A tryptophan on one helix of the target, a bacterial kinase, presented its broad indole ring to the nanobody studied here. The site also took in a loop bearing methionine and histidine and several charged side chains. All structures were predicted, and every verdict on binding rested on a score computed from them, with nothing measured.

The kinase sequence: MAVLHLMVGLPGSGKTTRAKALAAETGALRLTPDEWQNRLFSDDMHHPDHDRRHSEIEALMWEIATAFLGAGGDVILDFGFWTRAERASFARRAEAMGAQCRIHYEDIALDELERRVSARNATAAGGHFVIPLDNLRQWAKVFQPPDAEELSGRFTA

The starting nanobody: EVQLVESGGGLVQAGGSLRLSCAASGFTFRYASMGWYRQAPGKQRVVVASILRGGYTAYPDSVKGRFTISRDNAKNTVYLQMNSLKPEDTAVYYCAKVTVSDYNIEIHWGQGTQVTVSS

This is the structural model for those sequences.
Amino acid sequence: MAVLHLMVGLPGSGKTTRAKALAAETGALRLTPDEWQNRLFSDDMHHPDHDRRHSEIEALMWEIATAFLGAGGDVILDFGFWTRAERASFARRAEAMGAQCRIHYEDIALDELERRVSARNATAAGGHFVIPLDNLRQWAKVFQPPDAEELSGRFTA
Amino acid sequence: EVQLVESGGGLVQAGGSLRLSCAASGFTFRYASMGWYRQAPGKQRVVVASILRGGYTAYPDSVKGRFTISRDNAKNTVYLQMNSLKPEDTAVYYCAKVTVSDYNIEIHWGQGTQVTVSS
Repeated sequence: MAVLHLMVGLPGSGKTTRAKALAAETGALRLTPDEWQNRLFSDDMHHPDHDRRHSEIEALMWEIATAFLGAGGDVILDFGFWTRAERASFARRAEAMGAQCRIHYEDIALDELERRVSARNATAAGGHFVIPLDNLRQWAKVFQPPDAEELSGRFTA
Repeated sequence: EVQLVESGGGLVQAGGSLRLSCAASGFTFRYASMGWYRQAPGKQRVVVASILRGGYTAYPDSVKGRFTISRDNAKNTVYLQMNSLKPEDTAVYYCAKVTVSDYNIEIHWGQGTQVTVSS
């Protein structure tokens, strides 16, 4: 039975690092939209089409994921999946294909995430981009951490 | 070019309501996450509402229950309904287009609209 892995996390949470480790452990195809965005369009978040490009990359990645899952291969979607509704939607898609859906989430307290981002910002002072902590705090309020039902695999919408 | 034009600011008495509008152009609006920020005199610009491309909203505790962000993708417009206004809500309010990646958060700002709440 093929497995669809959903990587859940905020910016700075180590989501992509975990996704890479999971790919190495399982041999699953890892699909990380920011990597494709950078390769196809450079790191140009100022471009007016950035959000559209990112969404279209995710849509194409889903087409690739369905082909791999249909062939019995495992897939990792490194999309962030901030809301329960979004995670439930992908779980339903996996079930419709006869695949399992597994949620991967590192439960990091918001103050620890802020400390990690603050440390990263301090080392970025010489030309690296800085994530403003107020922006992180606001976006953390949008984030819906996976609950025990989601993490156990007894996933209902 | 990304352009965000706010309107609806003004003077209102404490306890009153205002509705801000932000007309957006220069990008495909339905794919964007949007927000409202405010800057009181002598203070940093801070977020007061955000709305994801899928419609999910979030607010800081200081305005939760009083402020409501909404969007109309057909009109490329985001709104902020502000109720039960207090003098401490006095600020310049900015519409924002927010782009998030794993390593960066970019914000495109409007020019702002003044909201003044008299006691």

Residues were numbered sequentially along each chain, without an antibody numbering scheme. Each mutant was made from the best design so far, called the template, and compared with it.

## Mutant 1: H108→Q

The binder's H108, at the end of CDR3, rested against the target's H46. With glutamine there, the design was far superior by the score and became the template. Q108 only grazed H46, while framework residue V46 gained a contact with the target's Q138. A flexible amide may have been easier to accommodate than a second imidazole, but the contacts hardly explained so large a gain.

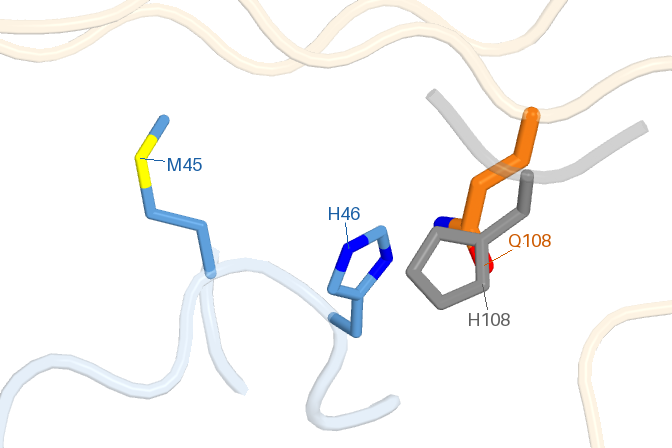
The H108→Q swap, with the old side chain in gray, the new one in orange and the target's M45 and H46 in blue. Only one of the repeated predictions is pictured each time, with dashes for its possible hydrogen bonds; the text follows the consensus of the predictions, so the two can differ.

## Mutant 2: T99→D

In CDR3, T99 lay against the target's M45 and H50. Aspartate proved inferior by the score and was not kept. It held on to M45 but lost H50, and its carboxylate came close to the target's D51. Repulsion between the two acids probably added to the cost of losing the threonine's packing.

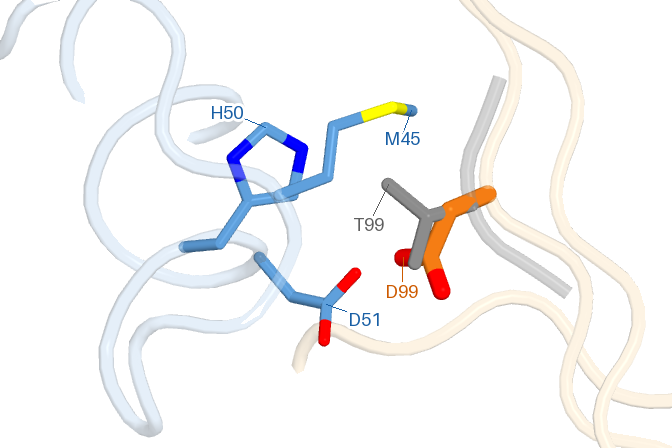
T99→D beside the target's M45, H50 and D51.

## Mutant 3: S101→K

Lysine replaced S101, a small CDR3 residue that touched the target's M45. By the score, the mutant was inferior to the template. Yet K101 reached the target's D34, M45 and H50, hydrogen-bonded to N38 and formed a salt bridge with D43. The binder's neighbouring D102 lost its packing against D34, so the long side chain may have disturbed the loop more than its new contacts repaid.

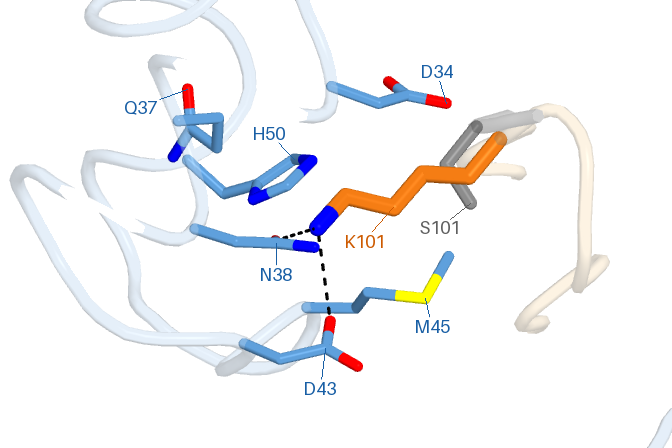
S101→K among the target's D34, Q37, N38, D43, M45 and H50.

## Mutant 4: N104→G

This swap removed the side chain of N104, which leaned from CDR3 onto the target's M45. The result was inferior by the score. Glycine made only faint contact with M45 and the target's F129 to I131, and the framework's R45 and V46 let go of the target's Q138. Lost packing and a more mobile backbone were both plausible causes.

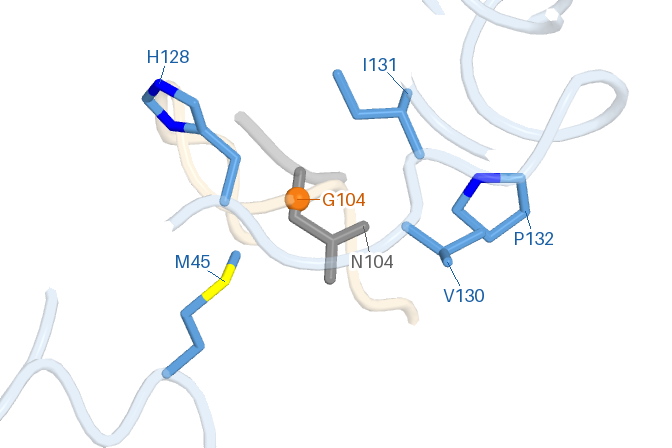
N104→G with the target's M45, H128, V130, I131 and P132.

## Mutant 5: D102→K

The CDR3 residue D102 formed a salt bridge with the target's K15, a hydrogen bond to T16 and backbone hydrogen bonds with G12 and D34, although it also lay near the negative charges of D34 and D78. Reversing its charge gave a design far inferior by the score. The complex could not be modelled with confidence, so no contacts could be assigned to K102. Most likely the pocket around K15 and T16 suited a compact anion, despite the acids nearby.

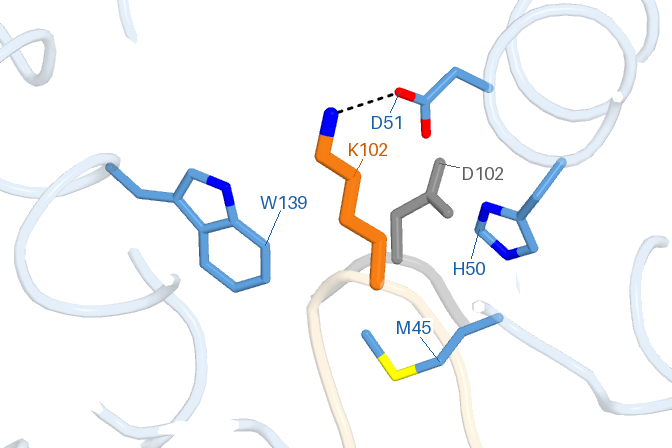
D102→K, with the old binder laid onto the new pose and the target's M45, H50, D51 and W139 drawn.

## Mutant 6: Y103→Q/N104→K

Two CDR3 neighbours changed together: Y103, which lay on the target's H128 and F129, and N104, which met M45. The pair was inferior by the score and was set aside. Q103 merely brushed the target's D34, R120 and I131, whereas K104 kept M45 and added a salt bridge with D43. Framework contacts with the target's Q138 also lapsed. Lost aromatic packing may have outweighed the new ion pair, but neither swap could be blamed alone.

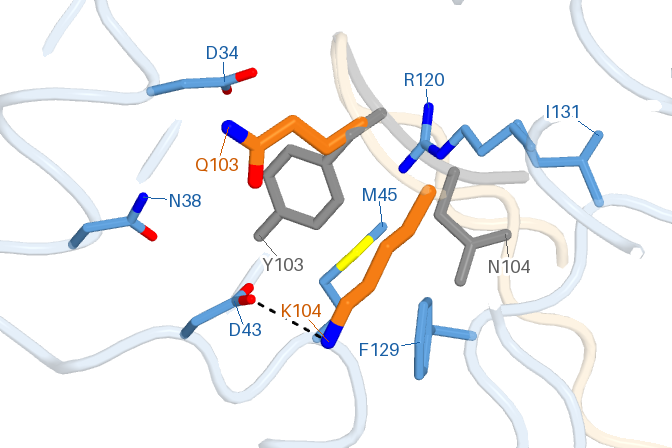
Y103→Q/N104→K near the target's D34, D43, M45, R120, F129 and I131.

## Mutant 7: S33→N

In CDR1, S33 sat just within reach of the target's tryptophan, W139. Asparagine was superior by the score, and it joined Q108 in the template. N33 made equally slight contact with the ring. The larger amide may have filled the adjacent space better, though no change in contacts accounted for the gain.

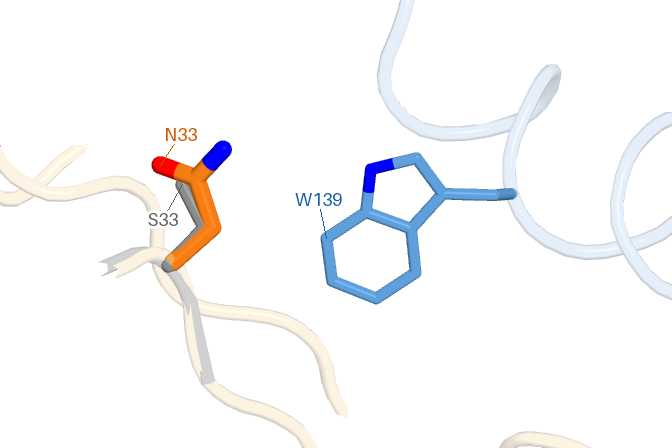
S33→N next to the target's W139.

## Mutant 8: T99→Q

The binder's T99, still against the target's M45 and H50, was exchanged for the longer, uncharged glutamine. This design was inferior by the score. Q99 touched M45 and hydrogen-bonded to its backbone but gave up H50, and the binder's F27 came away from the target's P48. Since a neutral residue had now fallen short as well as an acid, threonine's compact, branched shape seemed to matter.

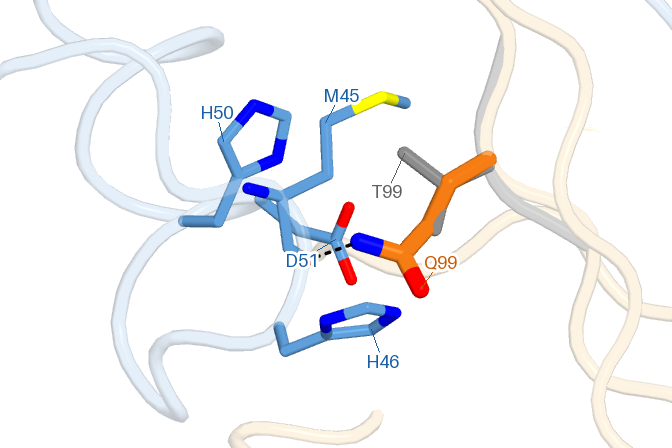
T99→Q with the target's M45, H46, H50 and D51.

## Mutant 9: Y56→M

The ring of Y56 in CDR2 spanned the target's T83, V142 and Q144. Methionine in its place left the design inferior by the score. Of those partners only V142 remained, and a new hydrogen bond from the framework's Y37 to the target's N135 evidently did not compensate. A thin, flexible chain probably covered this patch less well than a flat ring.

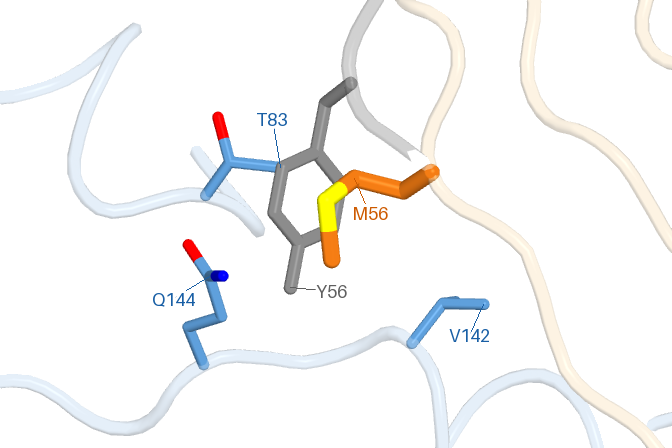
Y56→M facing the target's T83, V142 and Q144.

## Mutant 10: R53→T/T99→H

In CDR2, R53 hydrogen-bonded to the target's S55 and paired with E58, while T99 in CDR3 contacted M45 and H50. Swapping both produced a mutant far inferior by the score. T53 scarcely reached S55, and the salt bridge was gone. H99 hydrogen-bonded to the target's H50 and D51 and lay against H54, but left M45. The missing positive charge, the bulkier ring or both could have been responsible.

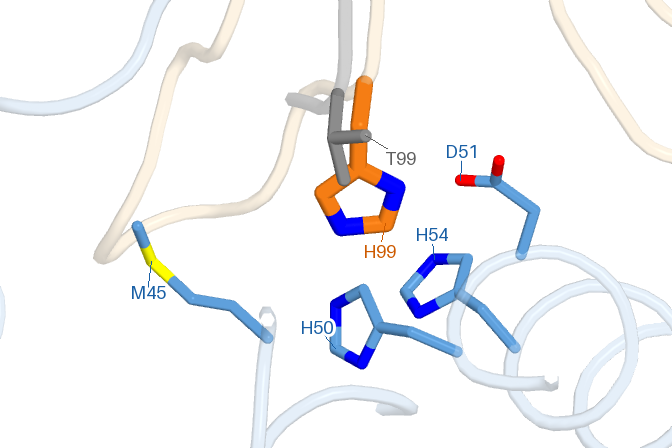
The T99→H swap of this pair, with the target's M45, H50, D51 and H54.

## Mutant 11: G35→P/S50→I

Both positions faced the target's W139, G35 of CDR1 from the edge of contact and S50 of CDR2 directly. The double mutant was far inferior by the score. The nanobody was modelled in a different pose, with P35 on the target's A71 and I50 on A67 and F68. Proline, which lacks a backbone NH, may have distorted its strand, or isoleucine may have fitted poorly against the tryptophan; the two effects were not separated.

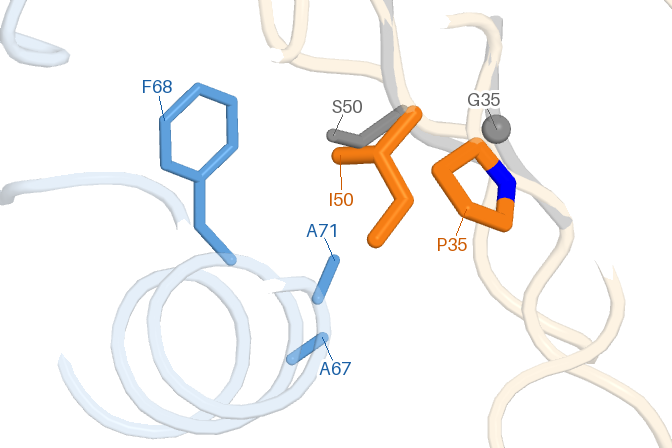
G35→P/S50→I, with the old binder laid onto the new pose beside the target's A67, F68 and A71.

## Mutant 12: F27→V

The CDR1 residue F27 lay against the target's P48, a common pairing of an aromatic ring with proline. Valine was inferior by the score, and phenylalanine stayed. V27 only skimmed the target's P48 and D51, which suggested that it was too short to fill the space the ring had occupied.

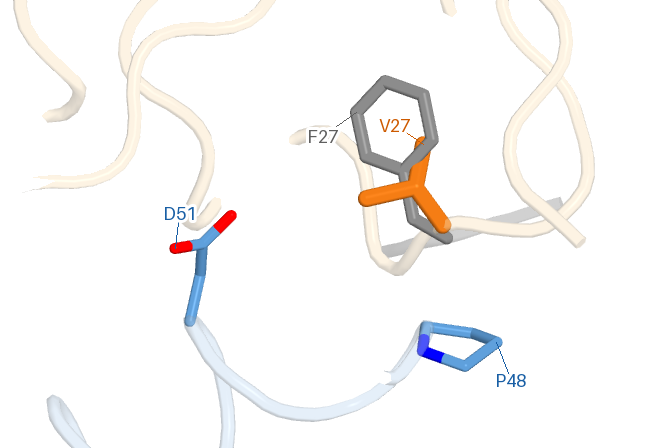
F27→V near the target's P48 and D51.

## Mutant 13: S50→Y/E106→I

In CDR2, S50 touched the target's W139; in CDR3, E106 lay on M45 and hydrogen-bonded to H46. Together the swaps were superior by the score, and both entered the template. Y50 nestled against the target's Q138, W139 and V142 and hydrogen-bonded to the backbone of the first two. I106 gave up the hydrogen bond but packed against both M45 and H46.

Elsewhere, the binder's Y56 gained a hydrogen bond to the backbone of V142, and its V100 met W139. Fuller coverage of the helix and a nonpolar partner for the methionine were both reasonable explanations, and neither swap was tested alone.

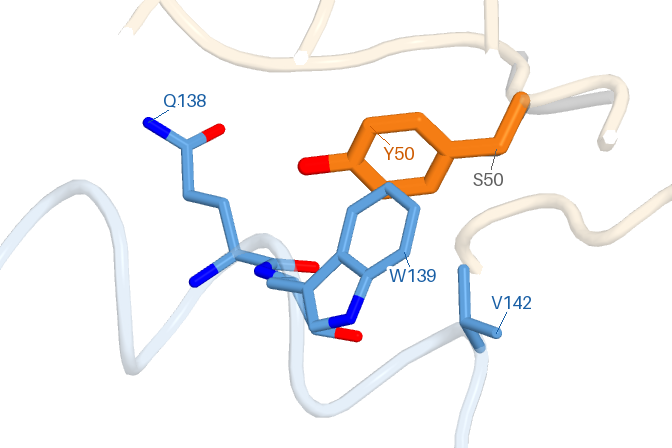
The S50→Y swap of this pair, with the target's Q138, W139 and V142.

## Mutant 14: T28→P/V98→A

T28 in CDR1 had only marginal contact with the target's P48 and R52, whereas V98 in CDR3 pressed on W139. By the score, the combination was far inferior to the template. The pose shifted, with P28 against R52 and A98 away from W139, just grazing the target's D51. The binder's N33, which by now packed on W139, lost that contact, and Y50 lost its hydrogen bond to Q138. Either a gap beside the tryptophan or a stiffened CDR1 might have prompted the shift.

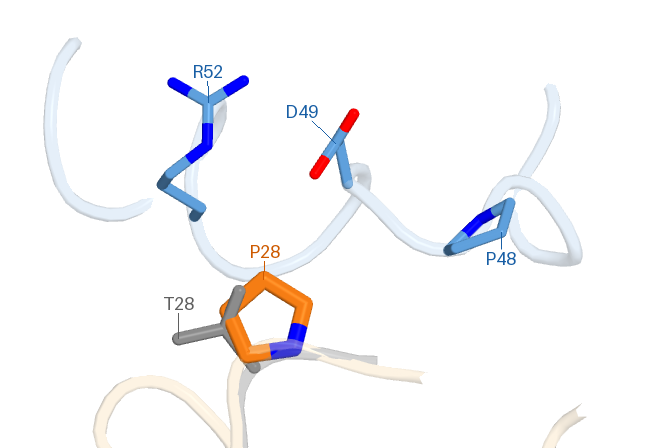
The T28→P swap of this pair, with the target's P48, D49 and R52.

## Mutant 15: V100→N

V100 of CDR3 occupied a hydrophobic recess formed by the target's P11, W82 and W139. Asparagine, similar in size but polar, was far inferior by the score. N100 lay outside the recess, hydrogen-bonding to the target's H54 and S55 and, through backbone, to H50 and D51. The binder's Y50 and Y56 each lost an interaction with V142. The recess probably offered an amide little in return for shedding its water.

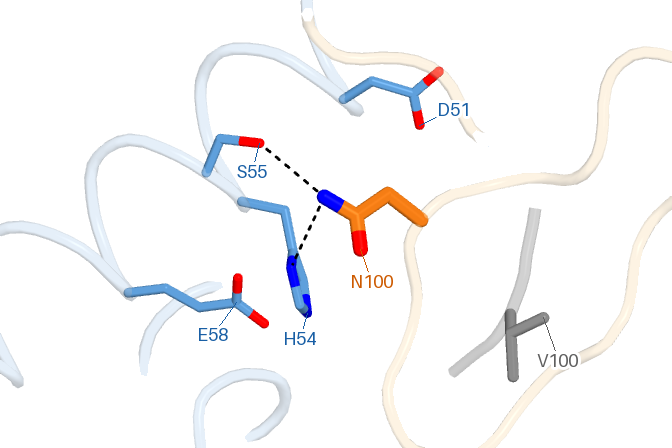
V100→N, with the old binder laid onto the new pose and the target's D51, H54, S55 and E58 drawn.

## Mutant 16: F27→L

Leucine took the place of F27, the CDR1 ring resting on the target's P48. The mutant was about level with the template by the score and was not adopted. Like valine, L27 made only light contact with P48, so the contacts did not explain why the two fared differently. Leucine's greater bulk may have made it an adequate substitute.

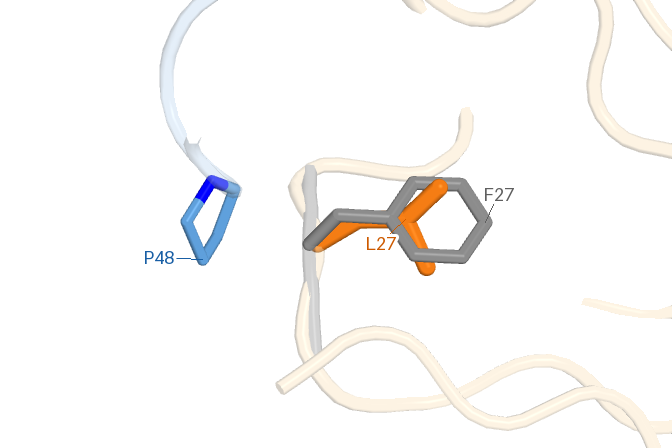
F27→L beside the target's P48.

## Mutant 17: Y103→F

This swap took the hydroxyl off Y103 in CDR3, which in the current template lay against the target's D34. The score was essentially unchanged, and tyrosine was retained. F103 kept D34 and also reached the target's F129, implying that the hydroxyl contributed little so long as the ring remained.

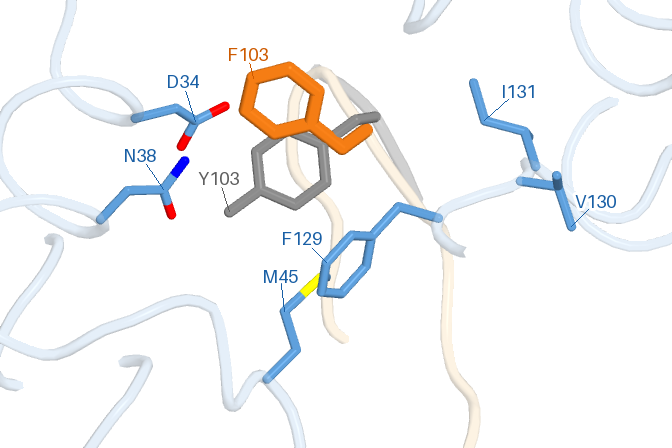
Y103→F among the target's D34, N38, M45, F129, V130 and I131.

## Mutant 18: R53→E

The CDR2 residue R53 hydrogen-bonded to the target's S55, though its earlier salt bridge with E58 was absent from this template. Glutamate made the design far inferior by the score. E53 preserved the bond to S55, but the binder's Y50 lost its hydrogen bond to W139, and the framework's V47 and P60 parted from the target's K141. The likely fault was a negative charge facing a helix that already carried D51 and E58.

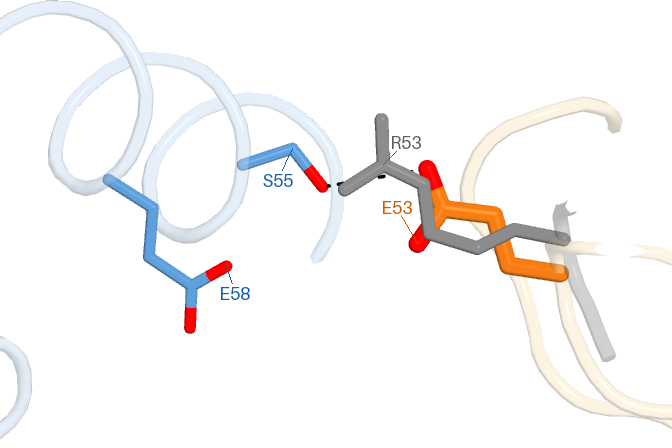
R53→E opposite the target's S55 and E58.

## The best design and what the site favored

The best design was mutant 13, which carried S33→N/S50→Y/E106→I/H108→Q relative to the start. It was far superior to the starting nanobody by the score, and its interface was predicted with confidence.

Its sequence: EVQLVESGGGLVQAGGSLRLSCAASGFTFRYANMGWYRQAPGKQRVVVAYILRGGYTAYPDSVKGRFTISRDNAKNTVYLQMNSLKPEDTAVYYCAKVTVSDYNIIIQWGQGTQVTVSS

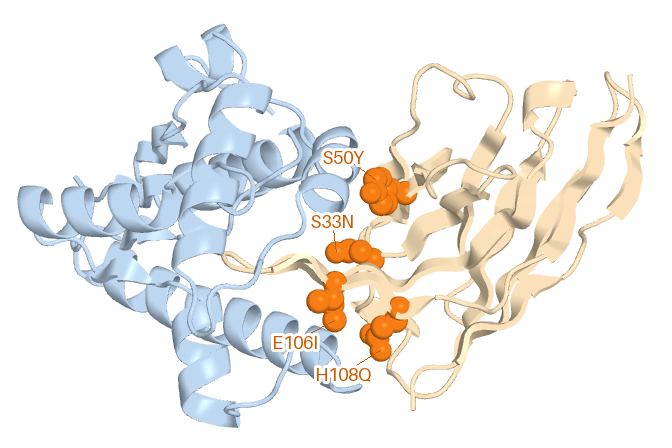
The whole final complex, with the target in pale blue, the binder in pale orange and the side chains that differ from the start as orange spheres.

The predictions favored a binder that enclosed the target's W139 and covered its helix with nonpolar and aromatic side chains: valines at binder positions 98 and 100, leucine at 52, and tyrosines at 50 and 56 that could also hydrogen-bond to the target's backbone. Asparagine was preferred to serine at nearby position 33. They also favored matched charges, with aspartate at 102 for the target's K15 and T16, and arginine at 53 facing S55 and E58. The binder's K97 paired with the target's D51 but was never varied.

Along the target's M45 and H46, the preferred residues were compact ones at binder positions 99 and 101, asparagine at 104, glutamine at 108 and, in company with Y50, isoleucine at 106. Position 27 accepted phenylalanine or leucine, and 103 either tyrosine or phenylalanine.

The predictions argued against charge reversal at 53 or 102, a polar residue at 100, and loss of the ring at 56. Both double swaps that introduced proline also fared poorly. Added polar contacts were no guarantee of better predicted binding, since several mutants gained hydrogen bonds or salt bridges, lost existing packing, and ranked below their template.